Engineer: The target is a nonstructural protein from Caudoviricetes.

Target sequence: MIFQVRQGVFETNSSSTHTLTICSKDDFDKWKHGEVFWLDNDWGKLQTNKSFVTPEELEELTEKYNEEQHERIDAGDKFAKVLDIDKVLNERPDYDSWRDSYWDTERSSLEAYTTDDFYVRNGDLETYSETFTSPSGDEMVAFGAFGYDG

Starting minibinder: PLERLLARIKAELQELLGDDSVRVEARKNGDAYEITITTSTTELDLLEIARAIYEVFKDVPHDVIRINIRREQ

Modelled complex:
């Protein structure tokens, strides 16, 4: 267990929402090792019941989204656009450039997130992850970001 | 039902935070649960909050639990 943060105690502020996600340690470890992507279903174009998806699932979701977009284009929707599947899977920001620059709009264009994507997206916020074990022996991770967002 | 889970969460958070006026809202989003907590408390033990909420949901199937904490204005 890594205690990089003062025992999980943080000060809130009046202008922000702090987020915290509880997931299984198995899912978090898969995410950390690049075996799955994290989807932000509230803000993303790719919709599924799951928050973590494999690259194969991400490709399938992207294909389904594109099929729906093609139907809209055929029906005359001039604003409907398809996604480039290779970019969804593989295109990542230049994180060194992001550390030295103001790139919020490029961060928001990602459809699926690695752990590096998550931490760069929240670069102005404190981030954390903490493992805990439930009384029944379930291994869990609480991860998130908080701080001043404005 | 979600309403009963919310009542349990509120009771746990009132004790943990020392805030009798804490508000808790929830919705299901896919297989995930999203919990919104509104509190005037200025110091938060995020791991203890996570642990308390997980104990309410441990027997409820879920993908992840997402928690949003907002300051009471």
């Amino acid at each position: 267990m890594i205690f990089q943060v003062r025992q999980g105690v943080f000060e809130t502020n009046s202008s922000s929402t702090h987020t915290l996600t509880i997931c299984s340690k198995d899912d978090f470890d898969k995410w950390k090792h690049g075996e799955v992507f994290w989807l932000d279903n509230d803000w993303g174009k790719l919709q599924t019941n799951k928050s973590f998806v494999t690259p194969e699932e991400l490709e399938e979701l992207t294909e389904k989204y594109n099929e729906e977009q093609h139907e809209r284009i055929d029906a005359g929707d001039k604003f409907a656009k398809v996604l480039d599947i290779d970019k969804v899977l593989n295109e990542r920001p230049d994180y060194d450039s992001w550390r030295d620059s103001y790139w919020d709009t490029e961060r928001s264009s990602l459809e699926a997130y690695t752990t590096d994507d998550f931490y760069v997206r929240n670069g102005d916020l404190e981030t954390y992850s903490e493992t805990f074990t439930s009384p029944s022996g379930d291994e869990m991770v609480a991860f998130g970001a908080f701080g001043y967002d404005g | 039902p979600l309403e009963r889970l919310l009542a349990r969460i509120k009771a746990e958070l009132q004790e943990l935070l020392g805030d009798d006026s804490v508000r808790v809202e929830a919705r299901k989003n896919g297989d995930a649960y999203e919990i919104t907590i509104t509190t005037s408390t200025t110091e938060l033990d995020l791991l203890e909050i996570a642990r308390a909420i997980y104990e309410v949901f441990k027997d409820v199937p879920h993908d992840v639990i997402r928690i949003n904490i907002r300051r009471e204005q």

Analyst: All structures and outcomes here are computed predictions, not laboratory measurements.

Engineer: The first round makes E34R and L44A in the binder. Would they raise or lower binding?

Analyst: Lower it, the prediction says. Arg34 replaces a like-charge pairing with a salt bridge to target Asp42. Leu44 only grazes the target, while Ala44 packs against its Phe10 and makes a backbone hydrogen bond with its Gly8. These apparent gains don't explain the loss. The starting design remains the current lead.

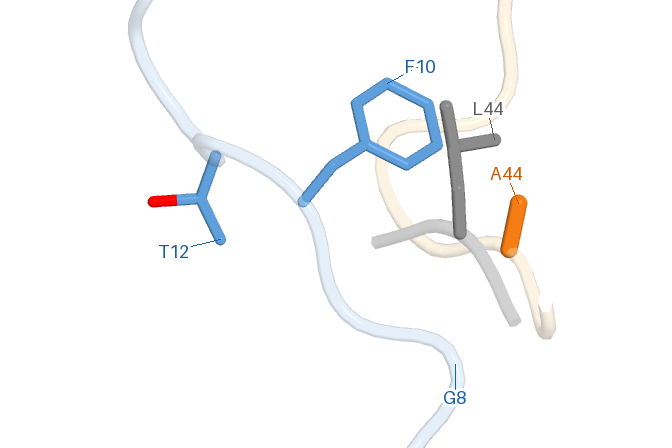
L44A near target Gly8, Phe10 and Thr12, with the old side chain gray, the new one orange and target residues blue. Each close-up shows one of several predicted models, with close polar atoms joined by dashes; the text counts only contacts that most of the models share.

Engineer: What's the effect of A50K, E55N and R71K?

Analyst: Strongly negative in the prediction, with no reliable placement of the binder. In the current lead, Ala50 sits against target Ile22 and Glu55 against target Pro135, while Arg71 has no stable partner. A long, charged lysine may fit poorly against nonpolar Ile22, though that edit isn't isolated.

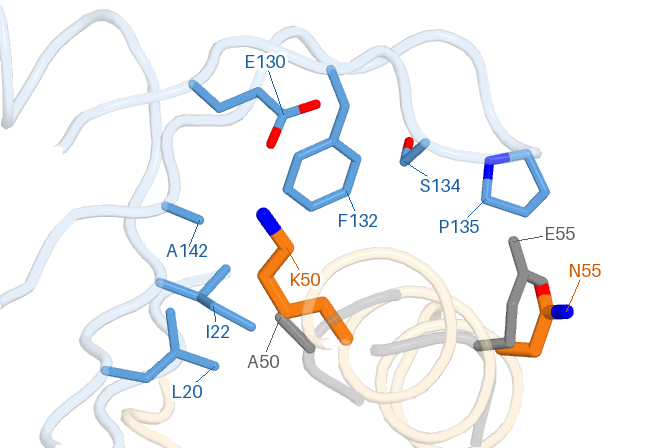
A50K and E55N near target Ile22, Phe132 and Pro135.

Engineer: Do G30A, E34D and L46V improve affinity?

Analyst: No, predicted affinity drops sharply, and no dependable complex emerges. Beforehand, binder Gly30 brushes target Asn49, Glu34 lies near target Asp42, and Leu46 rests on target Tyr128 and Phe146. Aspartate keeps the negative charge, and valine may be too short to reach those rings.

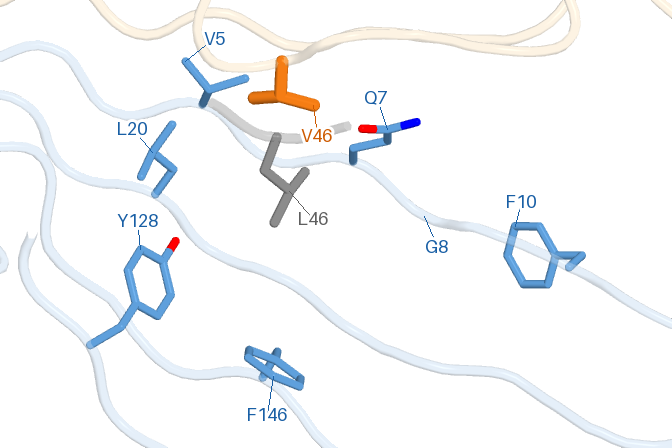
L46V near target Leu20, Tyr128 and Phe146.

Engineer: Is the variant with L46E and R71V tighter or looser than the current lead?

Analyst: Looser, as modelled. Glu46 hydrogen-bonds to target His18 and touches Leu20 and Tyr128, but loses leucine's contact with Phe146. Binder position 71, previously unengaged, gains a backbone bond to target Ser16. The cost of putting a charge among nonpolar side chains may outweigh the new bonds.

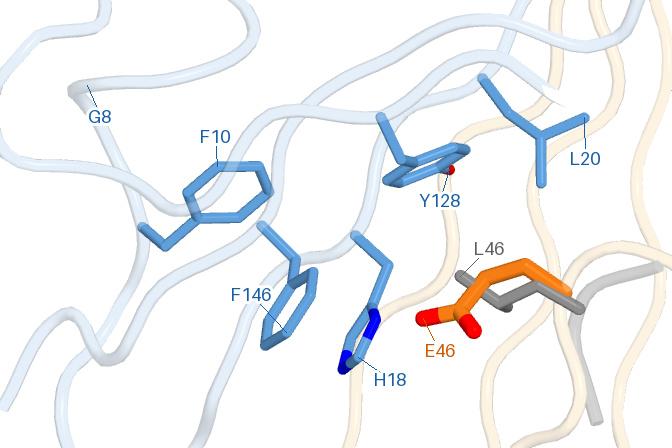
L46E near target His18, Leu20, Tyr128 and Phe146.

Engineer: Is binding gained or reduced with T42R and I67V?

Analyst: Neither; it's predicted to be about the same. Val67 keeps isoleucine's backbone bond and packing with target Leu20. It loses target Ile22, but binder Ile53 now packs there, perhaps compensating. Arg42 gives up only a faint touch on target Phe10. The current lead stays.

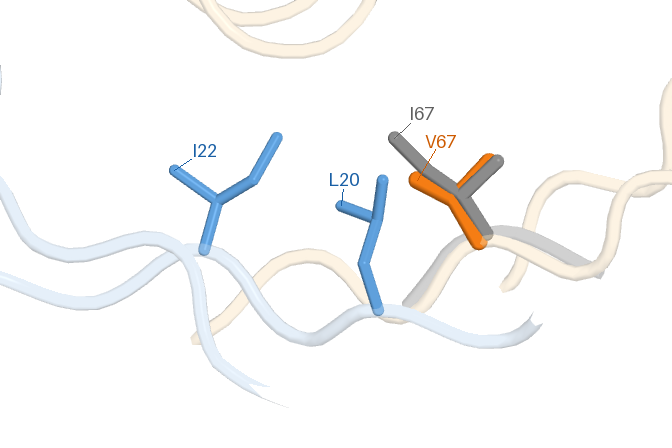
I67V beside target Leu20 and Ile22.

Engineer: Would T41Q, I67W and R71N raise or lower binding?

Analyst: Lower it greatly, by the prediction, which finds no trustworthy pose. Binder Thr41 and Arg71 have no steady contacts to lose, whereas Ile67 fits against target Leu20 and Ile22. Since valine seems tolerated there, tryptophan's bulk plausibly disrupts the pairing of binder and target strands.

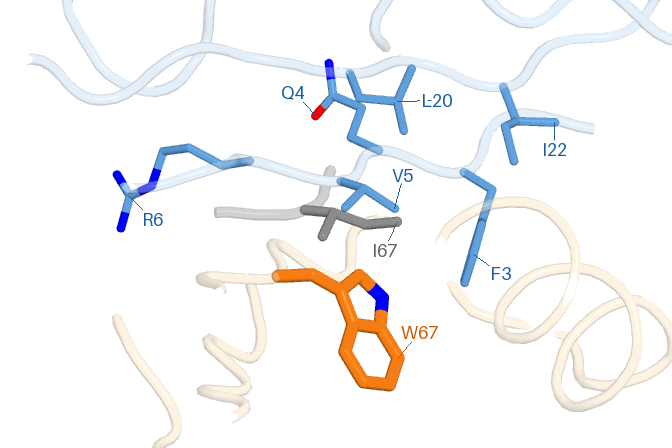
I67W near target Phe3, Val5, Leu20 and Ile22.

Engineer: What's the effect of L44T, I65A and I69L?

Analyst: Very negative, as computed, and the binder's position becomes uncertain. In the current lead, Ile65 and Ile69 make backbone bonds with target Ile22 and His18 respectively, while Leu44 is peripheral. Ile65 also packs against Ile22, so alanine may remove support for the paired strands.

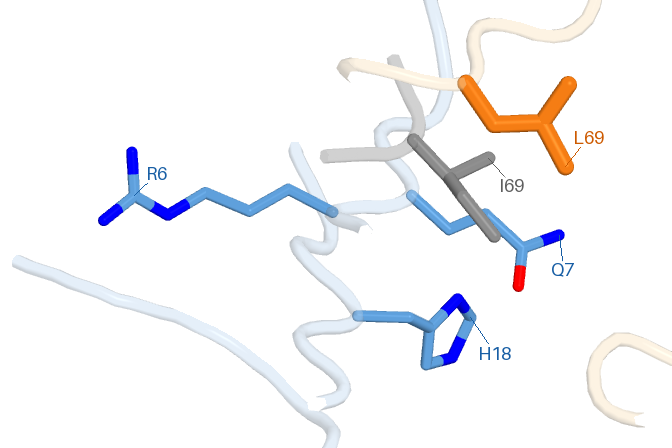
I69L near target Arg6, Gln7 and His18.

Engineer: Does affinity improve with R27A and E55D?

Analyst: No, expected affinity falls steeply, with no convincing bound arrangement. Alanine cannot make Arg27's salt bridge to target Asp42, and aspartate has less reach than the Glu55 that lies against target Pro135. Either change could be responsible.

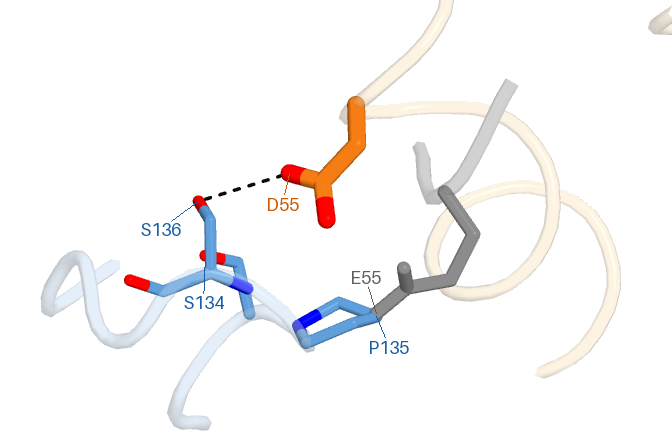
E55D near target Ser134, Pro135 and Ser136.

Engineer: Do D31R and I65V make a tighter or a looser binder?

Analyst: A much looser one, in the prediction. Asp31 has a backbone bond and packing with target Asn49, which Arg31 only skims. Val65 keeps the backbone bond to target Ile22 but loses the packing, and binder Tyr54 lets go of target Asp138. The interface appears to weaken at several points together.

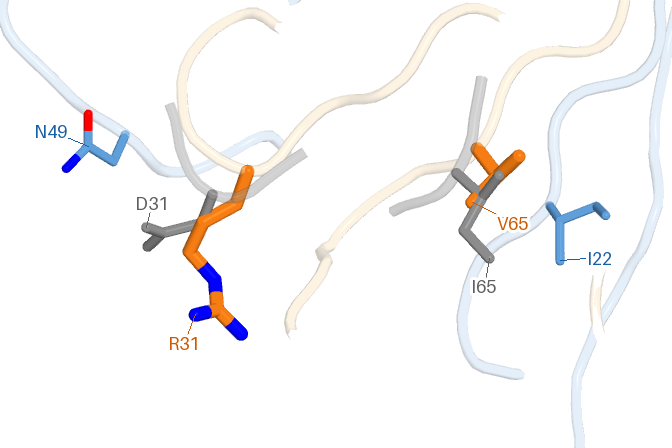
I65V and D31R with target Ile22 and Asn49.

Engineer: Is binding gained or reduced with D63H, I69Q and Q73L?

Analyst: Greatly reduced, as modelled, and the binder shifts. Asp63 touches target Lys50 and hydrogen-bonds to Ser51, despite sitting near the target's like-charged Asp27; His63 finds no steady partner. Gln69 loses the backbone bond to target His18, and binder position 73 stays unengaged. Losing anchors at both ends of the strand could explain the shift.

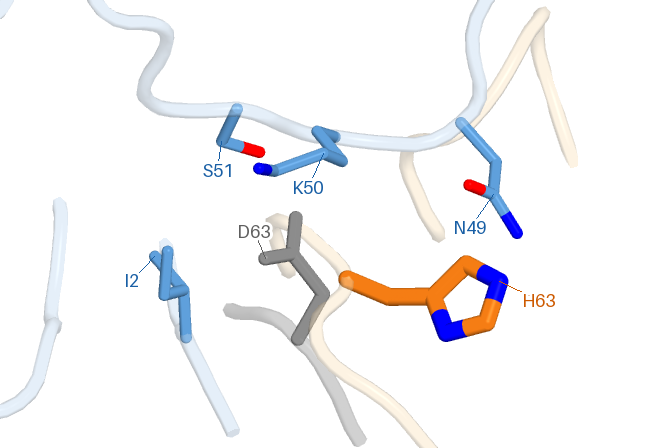
D63H near target Asn49, Lys50 and Ser51.

Engineer: Would L44F, E55N and I65S raise or lower binding?

Analyst: The prediction is far lower, with no credible pose. Leu44 has little contact to lose, but Glu55 meets target Pro135 and Ile65 meets target Ile22. Small, polar serine is probably a poor substitute in that hydrophobic contact, though the other edits may contribute.

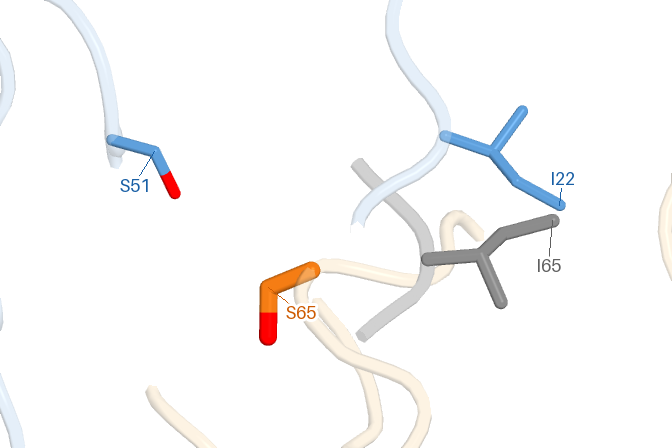
I65S laid onto the earlier design's pose, with target Ile22 and Ser51.

Engineer: What's the effect of V64S, R66Q and R71V?

Analyst: Strongly negative, as predicted, with the binder displaced. Val64 nestles against target Thr21, Cys23 and Ser51, whereas Ser64 makes only glancing contacts. Binder positions 66 and 71 touch lightly at most, before and after. Valine favors a strand and offers nonpolar surface, so losing it may matter on both counts.

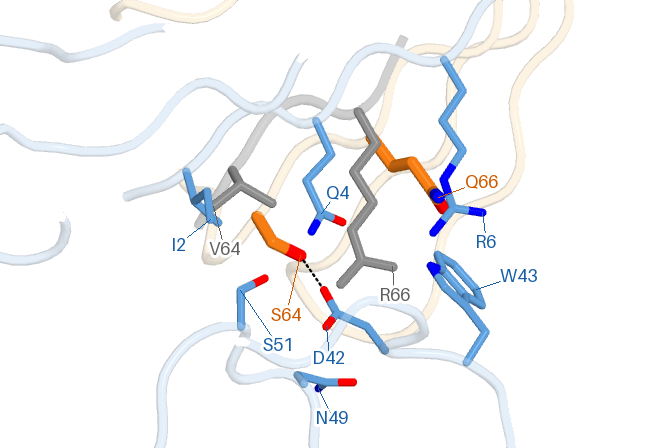
R66Q and V64S near target Gln4, Arg6, Trp43 and Ser51.

Engineer: Do N29R, D63K and I67V improve affinity?

Analyst: Yes, predicted affinity improves. Arg29 turns a hydrogen bond with target Asp42 into a salt bridge. Lys63 forms another with target Asp27, where Asp63 faced a like charge. The contacts with target Lys50 and Ser51 pass to binder Asp31, while Val64 loses target Thr21 and Cys23. Val67 again holds target Leu20 without Ile22. I67V looked neutral alongside T42R, so the new charges are the likelier cause. All three edits carry forward into the current lead.

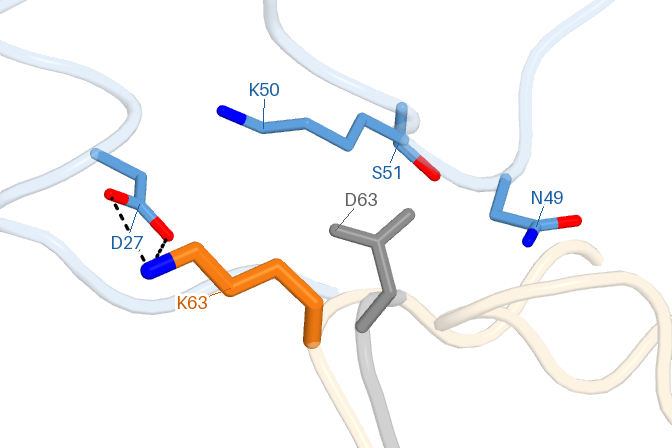
D63K near target Asp27, Lys50 and Ser51.

Engineer: Against that design, is the variant adding L46Y and Y54H tighter or looser?

Analyst: Tighter, as computed. Tyr46 keeps leucine's contact with target Tyr128 and adds Phe3, suggesting that a ring suits this aromatic patch. His54 gives up target Phe132 but retains tyrosine's packing with Ser134, Asp138 and Met140, and its hydrogen bond to Asp138. Binder Arg51 also reaches target Pro135. Neither edit can be credited alone, and both join the current lead.

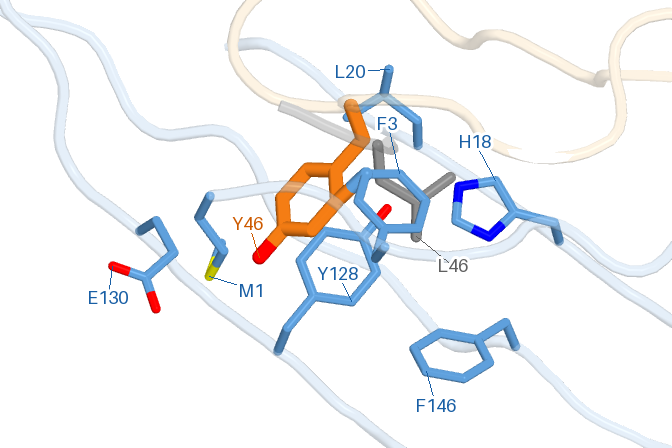
L46Y near target Phe3, Tyr128 and Phe146.

Engineer: Is binding gained or reduced with A32E, T41I and L44Q?

Analyst: Heavily reduced, in the prediction, and the pose changes. Ala32 hardly meets target Ser51, while Glu32 hydrogen-bonds to it and packs against target Lys50. Meanwhile binder Asp31 loses its Lys50 contact and its bonds to the backbone of target Asn49 and Ser51, so Glu32 may be displacing its neighbor. Binder positions 41 and 44 remain marginal.

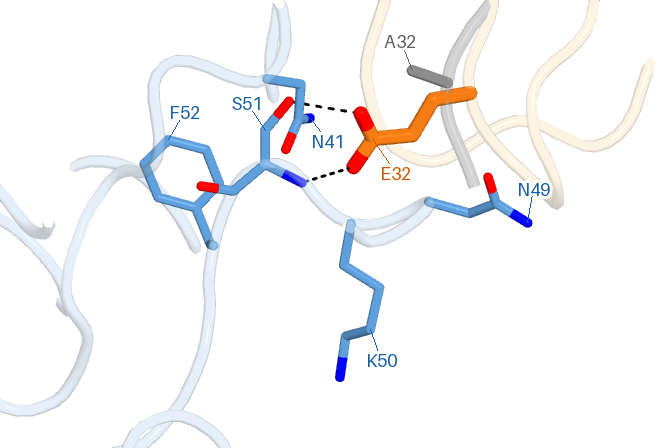
A32E near target Asn49, Lys50 and Ser51.

Engineer: Would R51F, E55D and R66F raise or lower binding?

Analyst: Lower it, by the prediction. Phe51 keeps target Phe132 and Pro135 and adds Ile2 and Ser134. But Asp55 loses glutamate's hydrogen bonds to target Ser134 and Ser136, and Phe66 trades a salt bridge with target Asp40 for packing against Thr21 and Trp38. The added nonpolar contact apparently doesn't repay the polar losses, and the current lead stays.

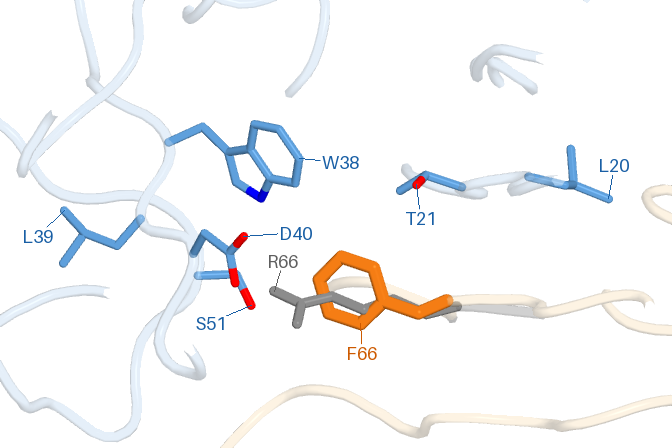
R66F near target Thr21, Trp38 and Asp40.

Engineer: Which design is best overall?

Analyst: The one carrying N29R, L46Y, Y54H, D63K and I67V. It is predicted to bind better than the start, with a confidently modelled interface.

Its sequence: PLERLLARIKAELQELLGDDSVRVEARKRGDAYEITITTSTTELDYLEIARAIHEVFKDVPHKVIRVNIRREQ

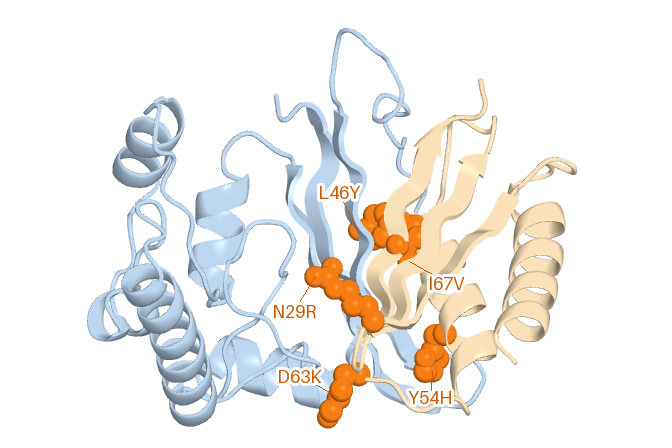
The whole final complex, with the target pale blue, the binder pale orange and side chains that differ from the start as orange spheres.

Engineer: What does this target want from a binder?

Analyst: The predictions favor a strand paired with the target's own, a helix alongside it, and complementary charges. Because the edits come in groups, preferences at single positions are inferences.

On the binder strand, Ile65 and Val67 make backbone bonds and side-chain contacts with target Ile22 and Leu20. Isoleucine is favored at 65, valine at 64, and either at 67. On the helix, the predictions favor tyrosine at 46 against target Phe3 and Tyr128, and nonpolar Leu47, Ala50 and Ile53 over the target's Phe132 and Ile22 patch. Binder position 54 suits a ring that can hydrogen-bond to target Asp138, and 55 a glutamate long enough to reach target Ser134 and Ser136. Positive side chains suit the acidic sites, with Lys63 facing target Asp27 and Arg66 facing target Asp40, while binder Asp31 holds the target loop from Asn49 to Ser51.

The predictions disfavor variants that shrink binder positions 55, 64 or 65, put bulk at 67, bring charge to 46 or 50, or dislodge Asp31. Extra contacts alone are no assurance of better predicted binding.